Designing a minibinder against a DUF4440 domain-containing protein

The surface covered by this binder was mostly a stretch of beta sheet, with nonpolar side chains along its strands and acidic and polar ones around them and in the adjoining loops. It belonged to a DUF4440 domain-containing protein from an Actinomycetota bacterium. Binding was never measured, and all structures and outcomes here are computed predictions.

Target sequence: MNPNPDTAGRASSTIDLAELLQRYSDAWHRHDLDAIMSMHTDDTVFHLHNGNGAAVGAPQVREAFQLALAVYPDLSATQTAVEIGETHALVQSVMRSSAAGRVVEAEAVDVFRFVDGLISRKDTYLDTAALAG

Starting binder, 70 residues: MSSLFKALYAWLKSNGGDPYLKEVFEIAVEIFENFVKENPDASDEDVERIERALFQYLKKVMRIVRRQKQ

Folding the sequences together gives this model.
Amino acid sequence: MNPNPDTAGRASSTIDLAELLQRYSDAWHRHDLDAIMSMHTDDTVFHLHNGNGAAVGAPQVREAFQLALAVYPDLSATQTAVEIGETHALVQSVMRSSAAGRVVEAEAVDVFRFVDGLISRKDTYLDTAALAG
Amino acid sequence: MSSLFKALYAWLKSNGGDPYLKEVFEIAVEIFENFVKENPDASDEDVERIERALFQYLKKVMRIVRRQKQ
Repeated sequence: MNPNPDTAGRASSTIDLAELLQRYSDAWHRHDLDAIMSMHTDDTVFHLHNGNGAAVGAPQVREAFQLALAVYPDLSATQTAVEIGETHALVQSVMRSSAAGRVVEAEAVDVFRFVDGLISRKDTYLDTAALAG
Repeated sequence: MSSLFKALYAWLKSNGGDPYLKEVFEIAVEIFENFVKENPDASDEDVERIERALFQYLKKVMRIVRRQKQ
């Protein structure tokens, strides 16, 4: 069993950040908003780069994530590349949805910033033209 | 720093430096420098492979950002 929350929230190496990102991906796969938000800082920022502004603070970020899951209830993502530094990570993925009887695939890049082993900022660059198709 | 990164950096500077593209570039450089620092025995091929992988992230972000401005 993992150690207590204080230890789990303080990443001490890139190995710990890799495990955090694995848990984060698993939580998104389950559509588990509580688990997702537990891995973000209270002052976290989420910016989907689609022309709209960023969500600032955990309540706004939770609302943005909830909306994304509601718009694409069968959306899944497969990580195709992960590069992790000391305080940042780059994640490439392919997102898939079969809503409305049409299978679409879109590429995405997520840029993560970490503070004390939690996600303090997530910037998503999603090819929304492919999803509109 | 490889010729691929140098060319991209020059391009970003000449295009007025979109702040989000500049940030992603700086993050990629930090990840690359950390890899080299922590892996002093890495082969030239391994170093080139990670540079190419990081460059692919930058290319994808640039493509997506360009589409959003059209």

The binder met the target with its second and third helices. On helix 2, Val24 lay against the target's Tyr125, and Ile27 and Ile31 against its Leu90. On helix 3, Tyr57, Val61, Ile64 and Val65 ran across the target's Leu90, Val109 and Tyr125, while Lys60, Arg63 and Arg67 paired with acidic side chains. Each design was made from the best one so far, called the incumbent, and compared with it.

The first design carried R67A on helix 3, where Arg67 had formed a salt bridge with the target's Asp127. When we introduced it, what we saw was steady predicted binding. Alanine made no lasting contact, so the bridge seemed dispensable, perhaps because water competes well for exposed charges. The starting binder remained the incumbent.

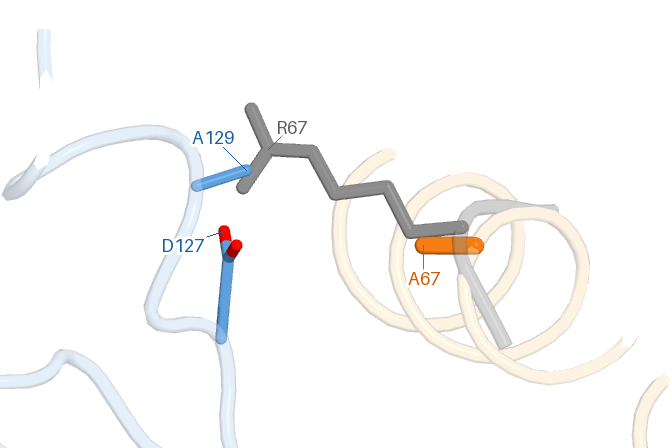
R67A beside target Asp127 and Ala129, with the old side chain in gray, the new one in orange and target residues in blue. Each close-up shows one of several predicted models, with close polar atoms joined by dashes; some don't hold up in repeat predictions, and the text doesn't count them.

Next came Y20H/N34D/I50Y. On helix 2, Tyr20 had rested on the target's His47 and His49, and Asn34 had grazed its Glu86; on helix 3, Ile50 had just reached its Glu83. The variant showed better predicted binding and became the incumbent. His20 hydrogen-bonded to target His49 and leaned on Tyr125, Asp34 bonded to the backbone of target Glu86 despite their like charges, and Tyr50 bonded to target Glu83. These polar contacts may have helped, but no single mutation could be credited.

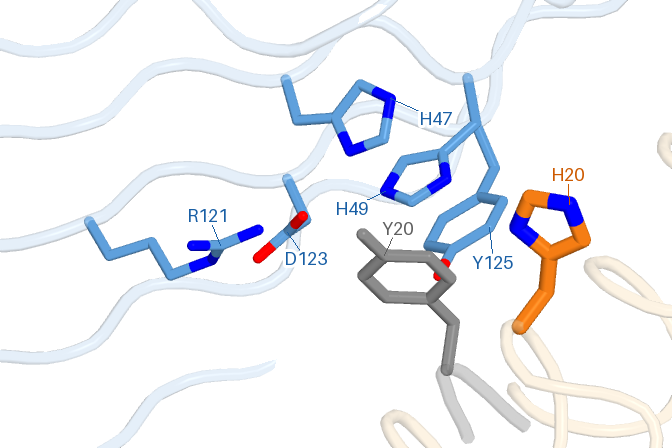
Y20H among target His47, His49, Arg121, Asp123 and Tyr125.

E30L replaced a helix 2 glutamate that had hydrogen-bonded to the target's His88. With it engineered in, the target was predicted to find the binder a tighter partner, and the mutation was carried forward. Leu30 only brushed that histidine, while binder Glu23 gained a salt bridge to target Arg113. Shedding a negative charge near an acidic loop may have helped, though the local contacts did not explain the gain.

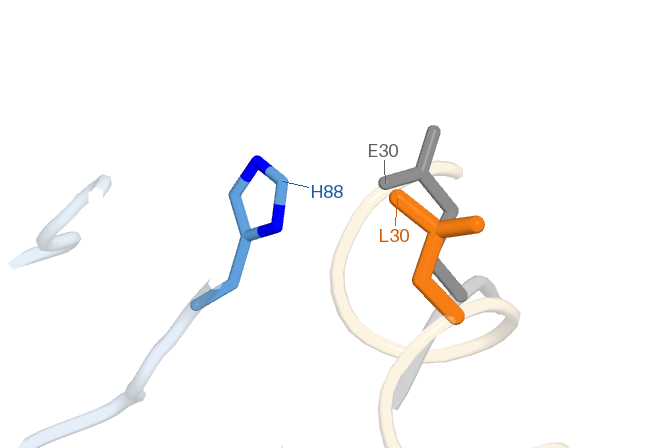
E30L beside target His88.

Q56K changed a helix 3 glutamine that had no regular partner on the target. On introducing it, we saw predicted binding hold steady, and the incumbent stayed. Lys56 scarcely reached target Gln92, probably too marginal a contact to matter. The bridge from binder Glu23 to target Arg113 disappeared at no evident cost.

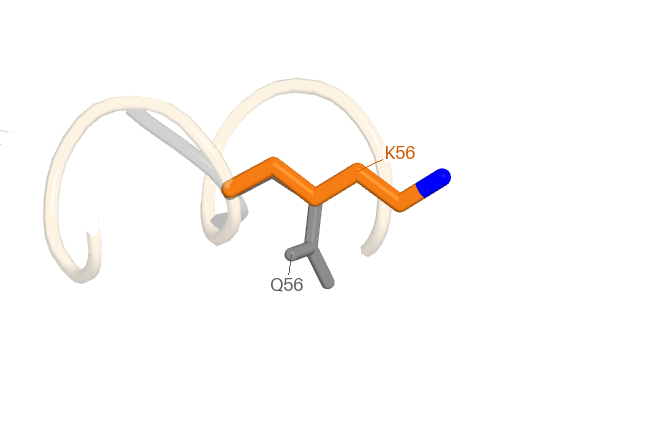
Q56K, with no target residue near enough to be drawn.

A53K also placed a lysine on helix 3, where Ala53 had stood clear of the target. This variant showed essentially unchanged binding in the model and was not kept. Lys53 formed a salt bridge with target Glu83 while binder Glu23 again lost its own, so either the changes offset each other or neither counted for much.

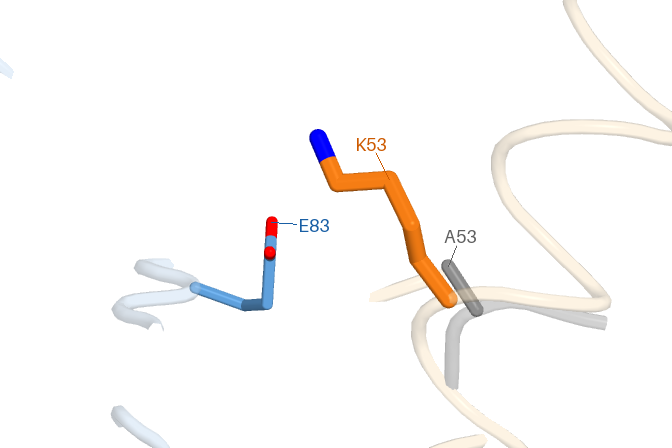
A53K beside target Glu83.

I31T/K37T/Y57W involved both helices. Ile31 had nestled among the target's Gly85, His88, Ala89 and Leu90, and Lys37 had paired with its Glu86. Tyr57 had lain across the sheet, hydrogen-bonding to the target backbone from Ala81 to Glu83. With these mutations, the target was expected to find the binder a far looser partner, and the incumbent stood. Thr31 traded its packing for hydrogen bonds to target His88, Thr37 lost contact, and Trp57 covered the sheet without the backbone bonds. A polar group in a nonpolar niche was a plausible cause, but the three effects could not be separated.

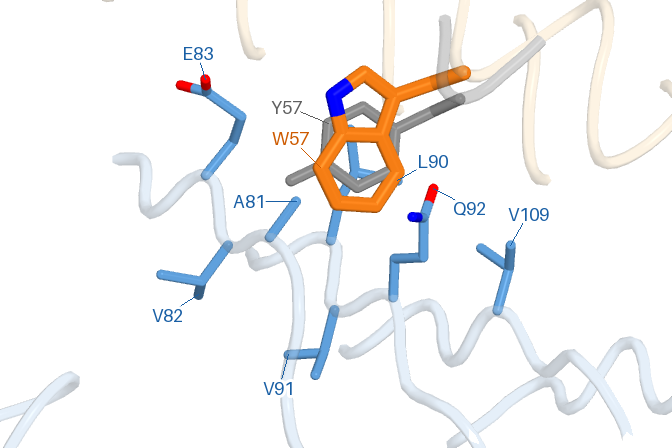
Y57W over target residues including Ala81, Glu83, Leu90, Gln92 and Val109.

In E23K/Y50R, the outgoing Glu23 of helix 2 had bridged to the target's Arg113 while sitting near its Asp123, and Tyr50 had bonded to its Glu83. When we introduced the pair, computed binding stayed about level, so neither was retained. Lys23 now paired with target Asp123 but approached Arg121, and Arg50 bridged to target Glu83. On such a mixed patch, reversing the charge at binder position 23 probably just exchanged one attraction and repulsion for another.

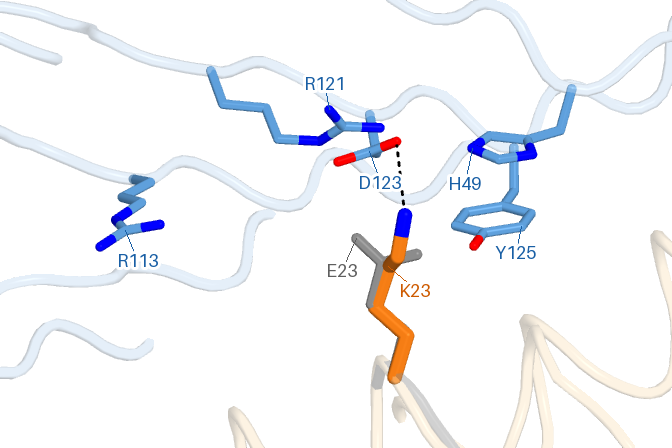
E23K near target His49, Arg113, Arg121, Asp123 and Tyr125.

I31V/E38V altered helix 2, where Ile31 had fitted between the target's Gly85 and Leu90, and Glu38 had sat close to its similarly charged Glu86. The variant showed much poorer predicted binding and was dropped. Val31 kept only target His88, Val38 touched target Gly9, and binder Glu23 lost its bridge. A second large loss involving Ile31 suggested that its full nonpolar bulk mattered, although it was never mutated alone.

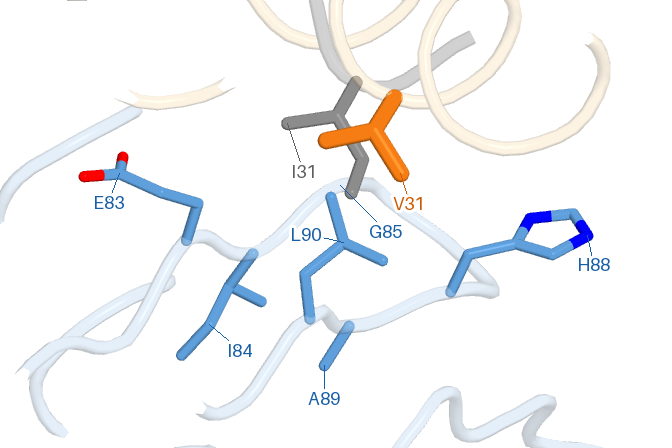
I31V among target Glu83, Ile84, Gly85, His88, Ala89 and Leu90.

E23D/I64A/R67K followed. Glu23 had paired with the target's Arg113, Ile64 had covered its Ala108 and Tyr125 through Asp127, and Arg67 had bridged to that aspartate. With all three built in, the target was predicted to find the binder a looser partner, leaving the incumbent in place. Asp23 fell out of contact, Ala64 no longer reached target Ala108, and Lys67 shifted to target Thr128 and Ala129 as binder Arg63 took over its bridge. Since both original bridges had seemed expendable, thinner packing at position 64 was the likeliest cause.

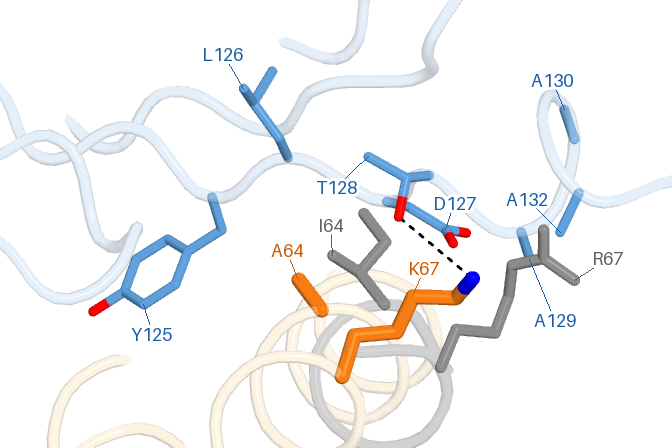
I64A/R67K beside target residues including Tyr125, Leu126, Asp127, Thr128 and Ala129.

Y50V removed the helix 3 tyrosine that had leaned on and hydrogen-bonded to the target's Glu83. When we introduced it, what we saw in the model was steady binding. Val50 made no persistent contact, suggesting that the earlier gain did not depend on Tyr50, although a new bond from binder Tyr57 to the backbone of target Leu90 may have compensated. The incumbent kept Tyr50.

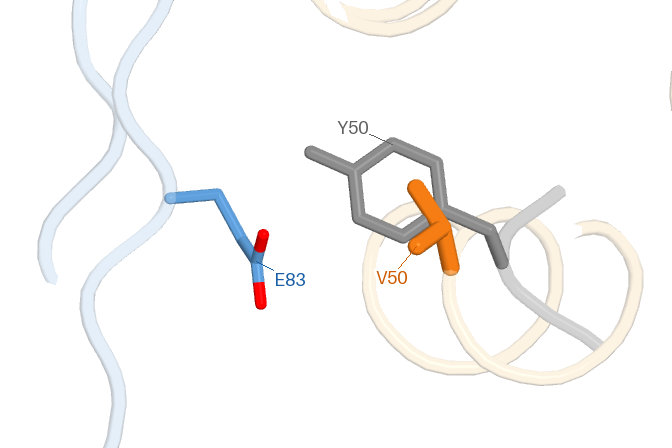
Y50V beside target Glu83.

Y57I/K60L changed the middle of helix 3. Tyr57 had bonded to the target backbone from Ala81 to Glu83, and Lys60 had touched target Val109 while bridging to Glu107. The variant showed better predicted binding and became the incumbent. Ile57 sat on the target's Ala81, Leu90 and Val109, and Leu60 on its Gln92, Glu107 and Val109, while binder Val24 gained contact with target Val111. Aliphatic side chains apparently suited this largely nonpolar patch well enough to outweigh the lost polar bonds, though neither mutation was tested alone.

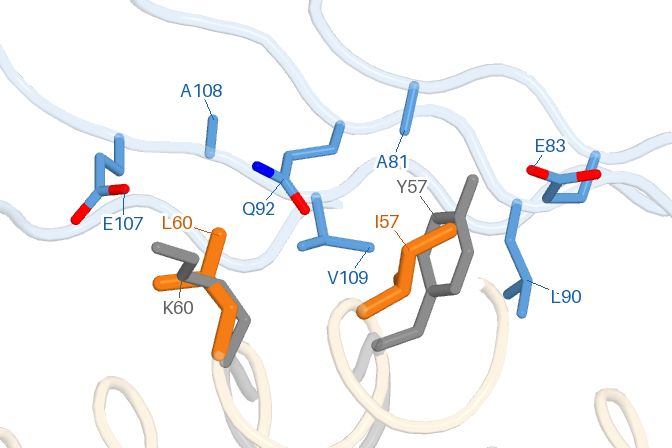
Y57I/K60L over target residues including Ala81, Leu90, Gln92, Glu107 and Val109.

In H20S/L30T/V61A, His20 had rested on the target's His49 and Tyr125, Leu30 had skimmed its His88, and Val61 of helix 3 had spanned its Val109 and Tyr125. With these engineered in, the target was expected to find the binder a much looser partner, and they were discarded. Ser20 lost target His49, Thr30 remained marginal, and Ala61 lost target Tyr125. Shrinking two side chains around the same tyrosine may have left it poorly covered, but this design could not apportion the loss.

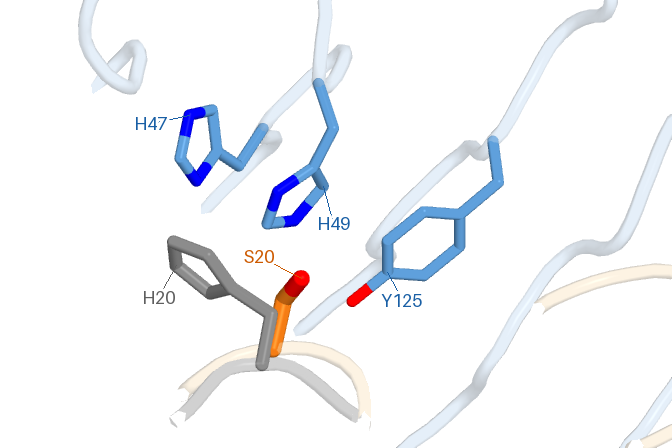
H20S near target His47, His49 and Tyr125.

P19D/A53K replaced Pro19 of helix 2, which had no stable contact, and Ala53, which by now grazed the target's Glu83. On introducing them, we saw little change in predicted binding, and the incumbent held. Asp19 stayed off the target and Lys53 only brushed the glutamate, so both probably lay too far out to contribute.

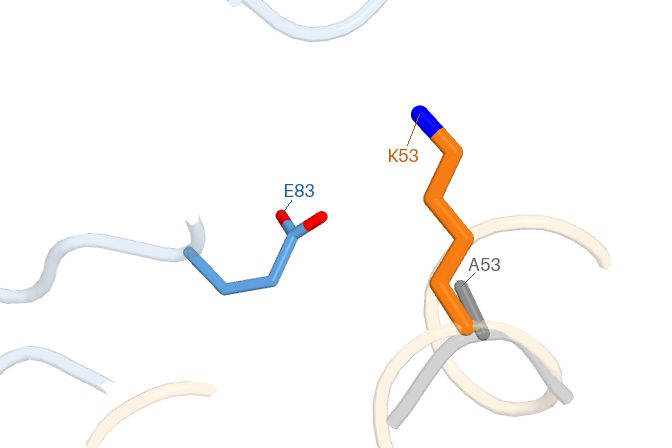
A53K next to target Glu83.

H20S/E38K/R67K revisited His20, which had touched the target's His49 and Tyr125, along with Glu38 near its Glu86 and Arg67 on its Asp127. The variant showed about the same modelled binding and was not adopted. Ser20 kept only the tyrosine, Lys38 hydrogen-bonded to target Thr14 and lay against Glu86, and Lys67 preserved the salt bridge. Serine thus seemed tolerable at position 20, unless relief of the repulsion at position 38 masked a cost.

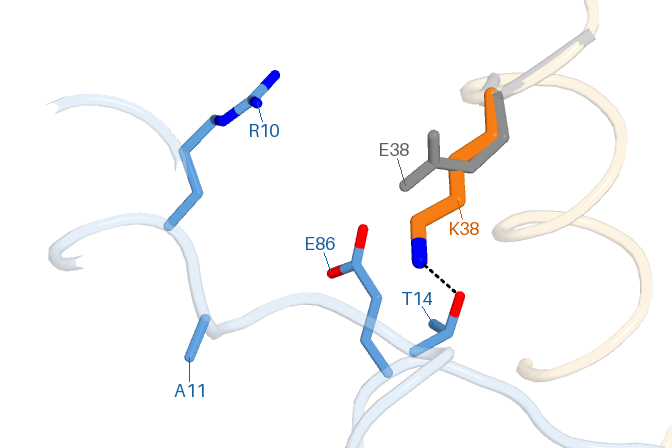
E38K near target Arg10, Ala11, Thr14 and Glu86.

N15K lay on helix 1, where Asn15 had made no sustained contact. With it engineered in, the target was predicted to find the binder an essentially unchanged partner. Lys15 did not engage the target either, which presumably explained the result, and the incumbent stayed.

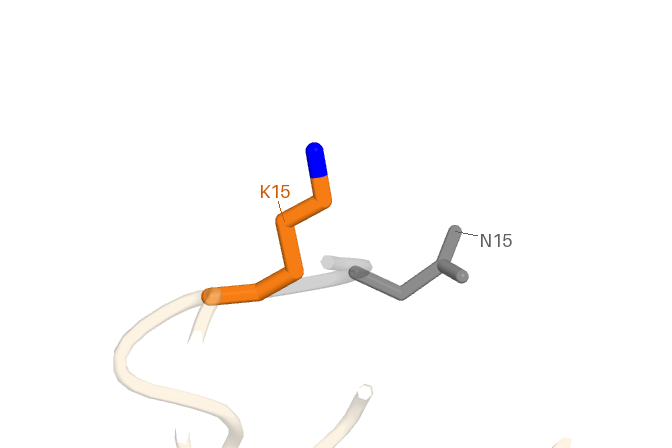
N15K, with the old binder laid onto the new pose and no target residue close enough to draw.

V61A/R67K combined mutations at Val61, which had lain on the target's Val109 and Tyr125, and Arg67, the partner of its Asp127. When we introduced them, what we saw was looser predicted binding, and the design was set aside. Lys67 maintained the bridge, whereas Ala61 reached only target Val109, pointing to the alanine as the probable cause.

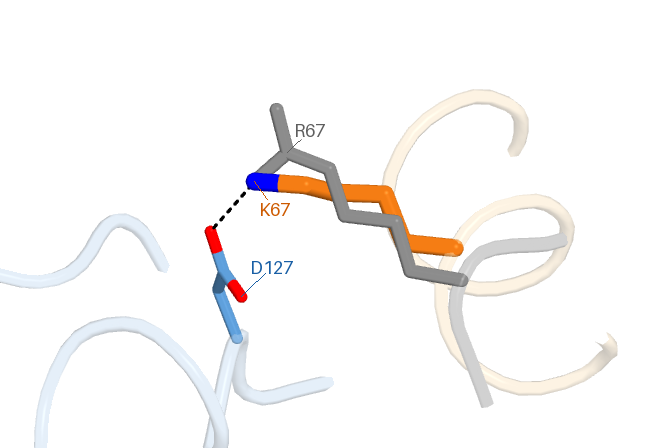
R67K beside target Asp127.

V61A was then made alone, removing the two methyl groups of the valine that had spanned target Val109 and Tyr125. The variant showed poorer predicted binding, and the incumbent kept Val61. Ala61 again lost the tyrosine. A hydrogen bond gained between binder Gln68 and the backbone of target Leu126 did not make up the difference. This isolated a cost at position 61, most likely from lost nonpolar packing, and implied that H20S, L30T or both had deepened the earlier, larger loss.

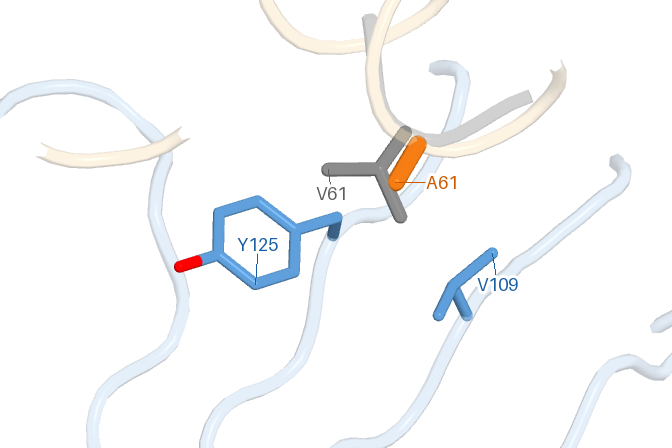
V61A beside target Val109 and Tyr125.

A53K/Q56K/R67K put three lysines along helix 3. Ala53 and Gln56 had made glancing contact with the target's Glu83 and Gln92, and Arg67 had paired with its Asp127. With these built in, the target was expected to find the binder much the same partner, so the incumbent remained. Lys53 bridged to target Glu83, Lys56 made no lasting contact, and Lys67 kept its pairing. An added peripheral salt bridge again appeared to be worth little.

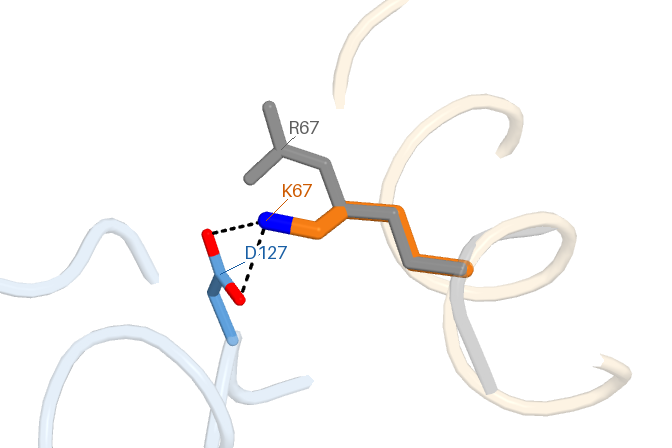
R67K next to target Asp127.

V24Y enlarged a helix 2 valine that had sat against the target's Val111 and Tyr125. When we introduced it, we saw looser computed binding, and it was not kept. Tyr24 retained both partners and added a hydrogen bond to the target tyrosine, but binder His20 came away from target His49 and Tyr125, and binder Ile27 from target Val111. The larger ring probably wedged its neighbors off the surface.

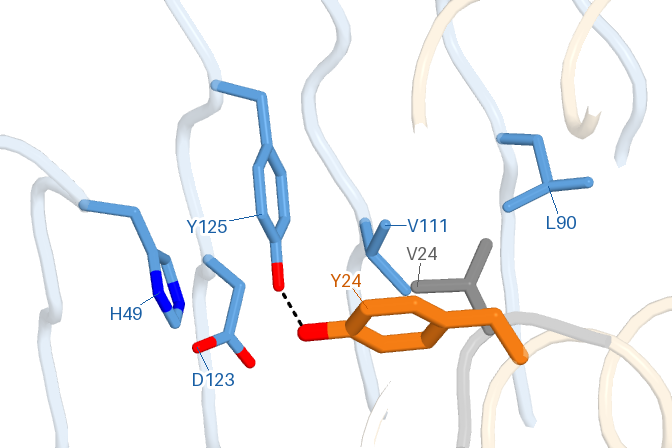
V24Y among target His49, Leu90, Val111, Asp123 and Tyr125.

The best design overall therefore carried Y20H/E30L/N34D/I50Y/Y57I/K60L. It was predicted to bind far better than the starting binder, and its interface was modelled with confidence.

Final sequence: MSSLFKALYAWLKSNGGDPHLKEVFEIAVLIFEDFVKENPDASDEDVERYERALFQILKLVMRIVRRQKQ

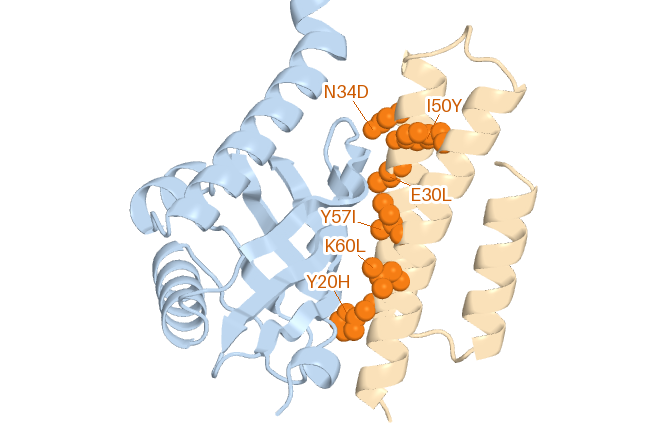
The final complex, with the target in pale blue, the binder in pale orange and side chains that differ from the start as orange spheres.

Above all, the predictions favored closely fitted aliphatic side chains over the target's Leu90, Val109, Val111 and Tyr125. In the binder, the clearest cases were Val61, where alanine seemed too small, and Val24, where tyrosine seemed too large. Ile57 and Leu60 were favored as a pair. Ile31 and Ile64 appeared to need their full bulk, though that evidence came from combined mutations, and Ile27, Leu54 and Val65 completed the contact face without being tested.

Around this core, the predictions favored leucine over glutamate at binder position 30, and His20, Asp34 and Tyr50 as a group, although the tyrosine was replaceable. Peripheral salt bridges could be added or removed with little predicted effect. The changes to avoid were those that shrank the binder's central aliphatic residues, made them polar, or crowded them with a large ring, even when a new hydrogen bond came in exchange.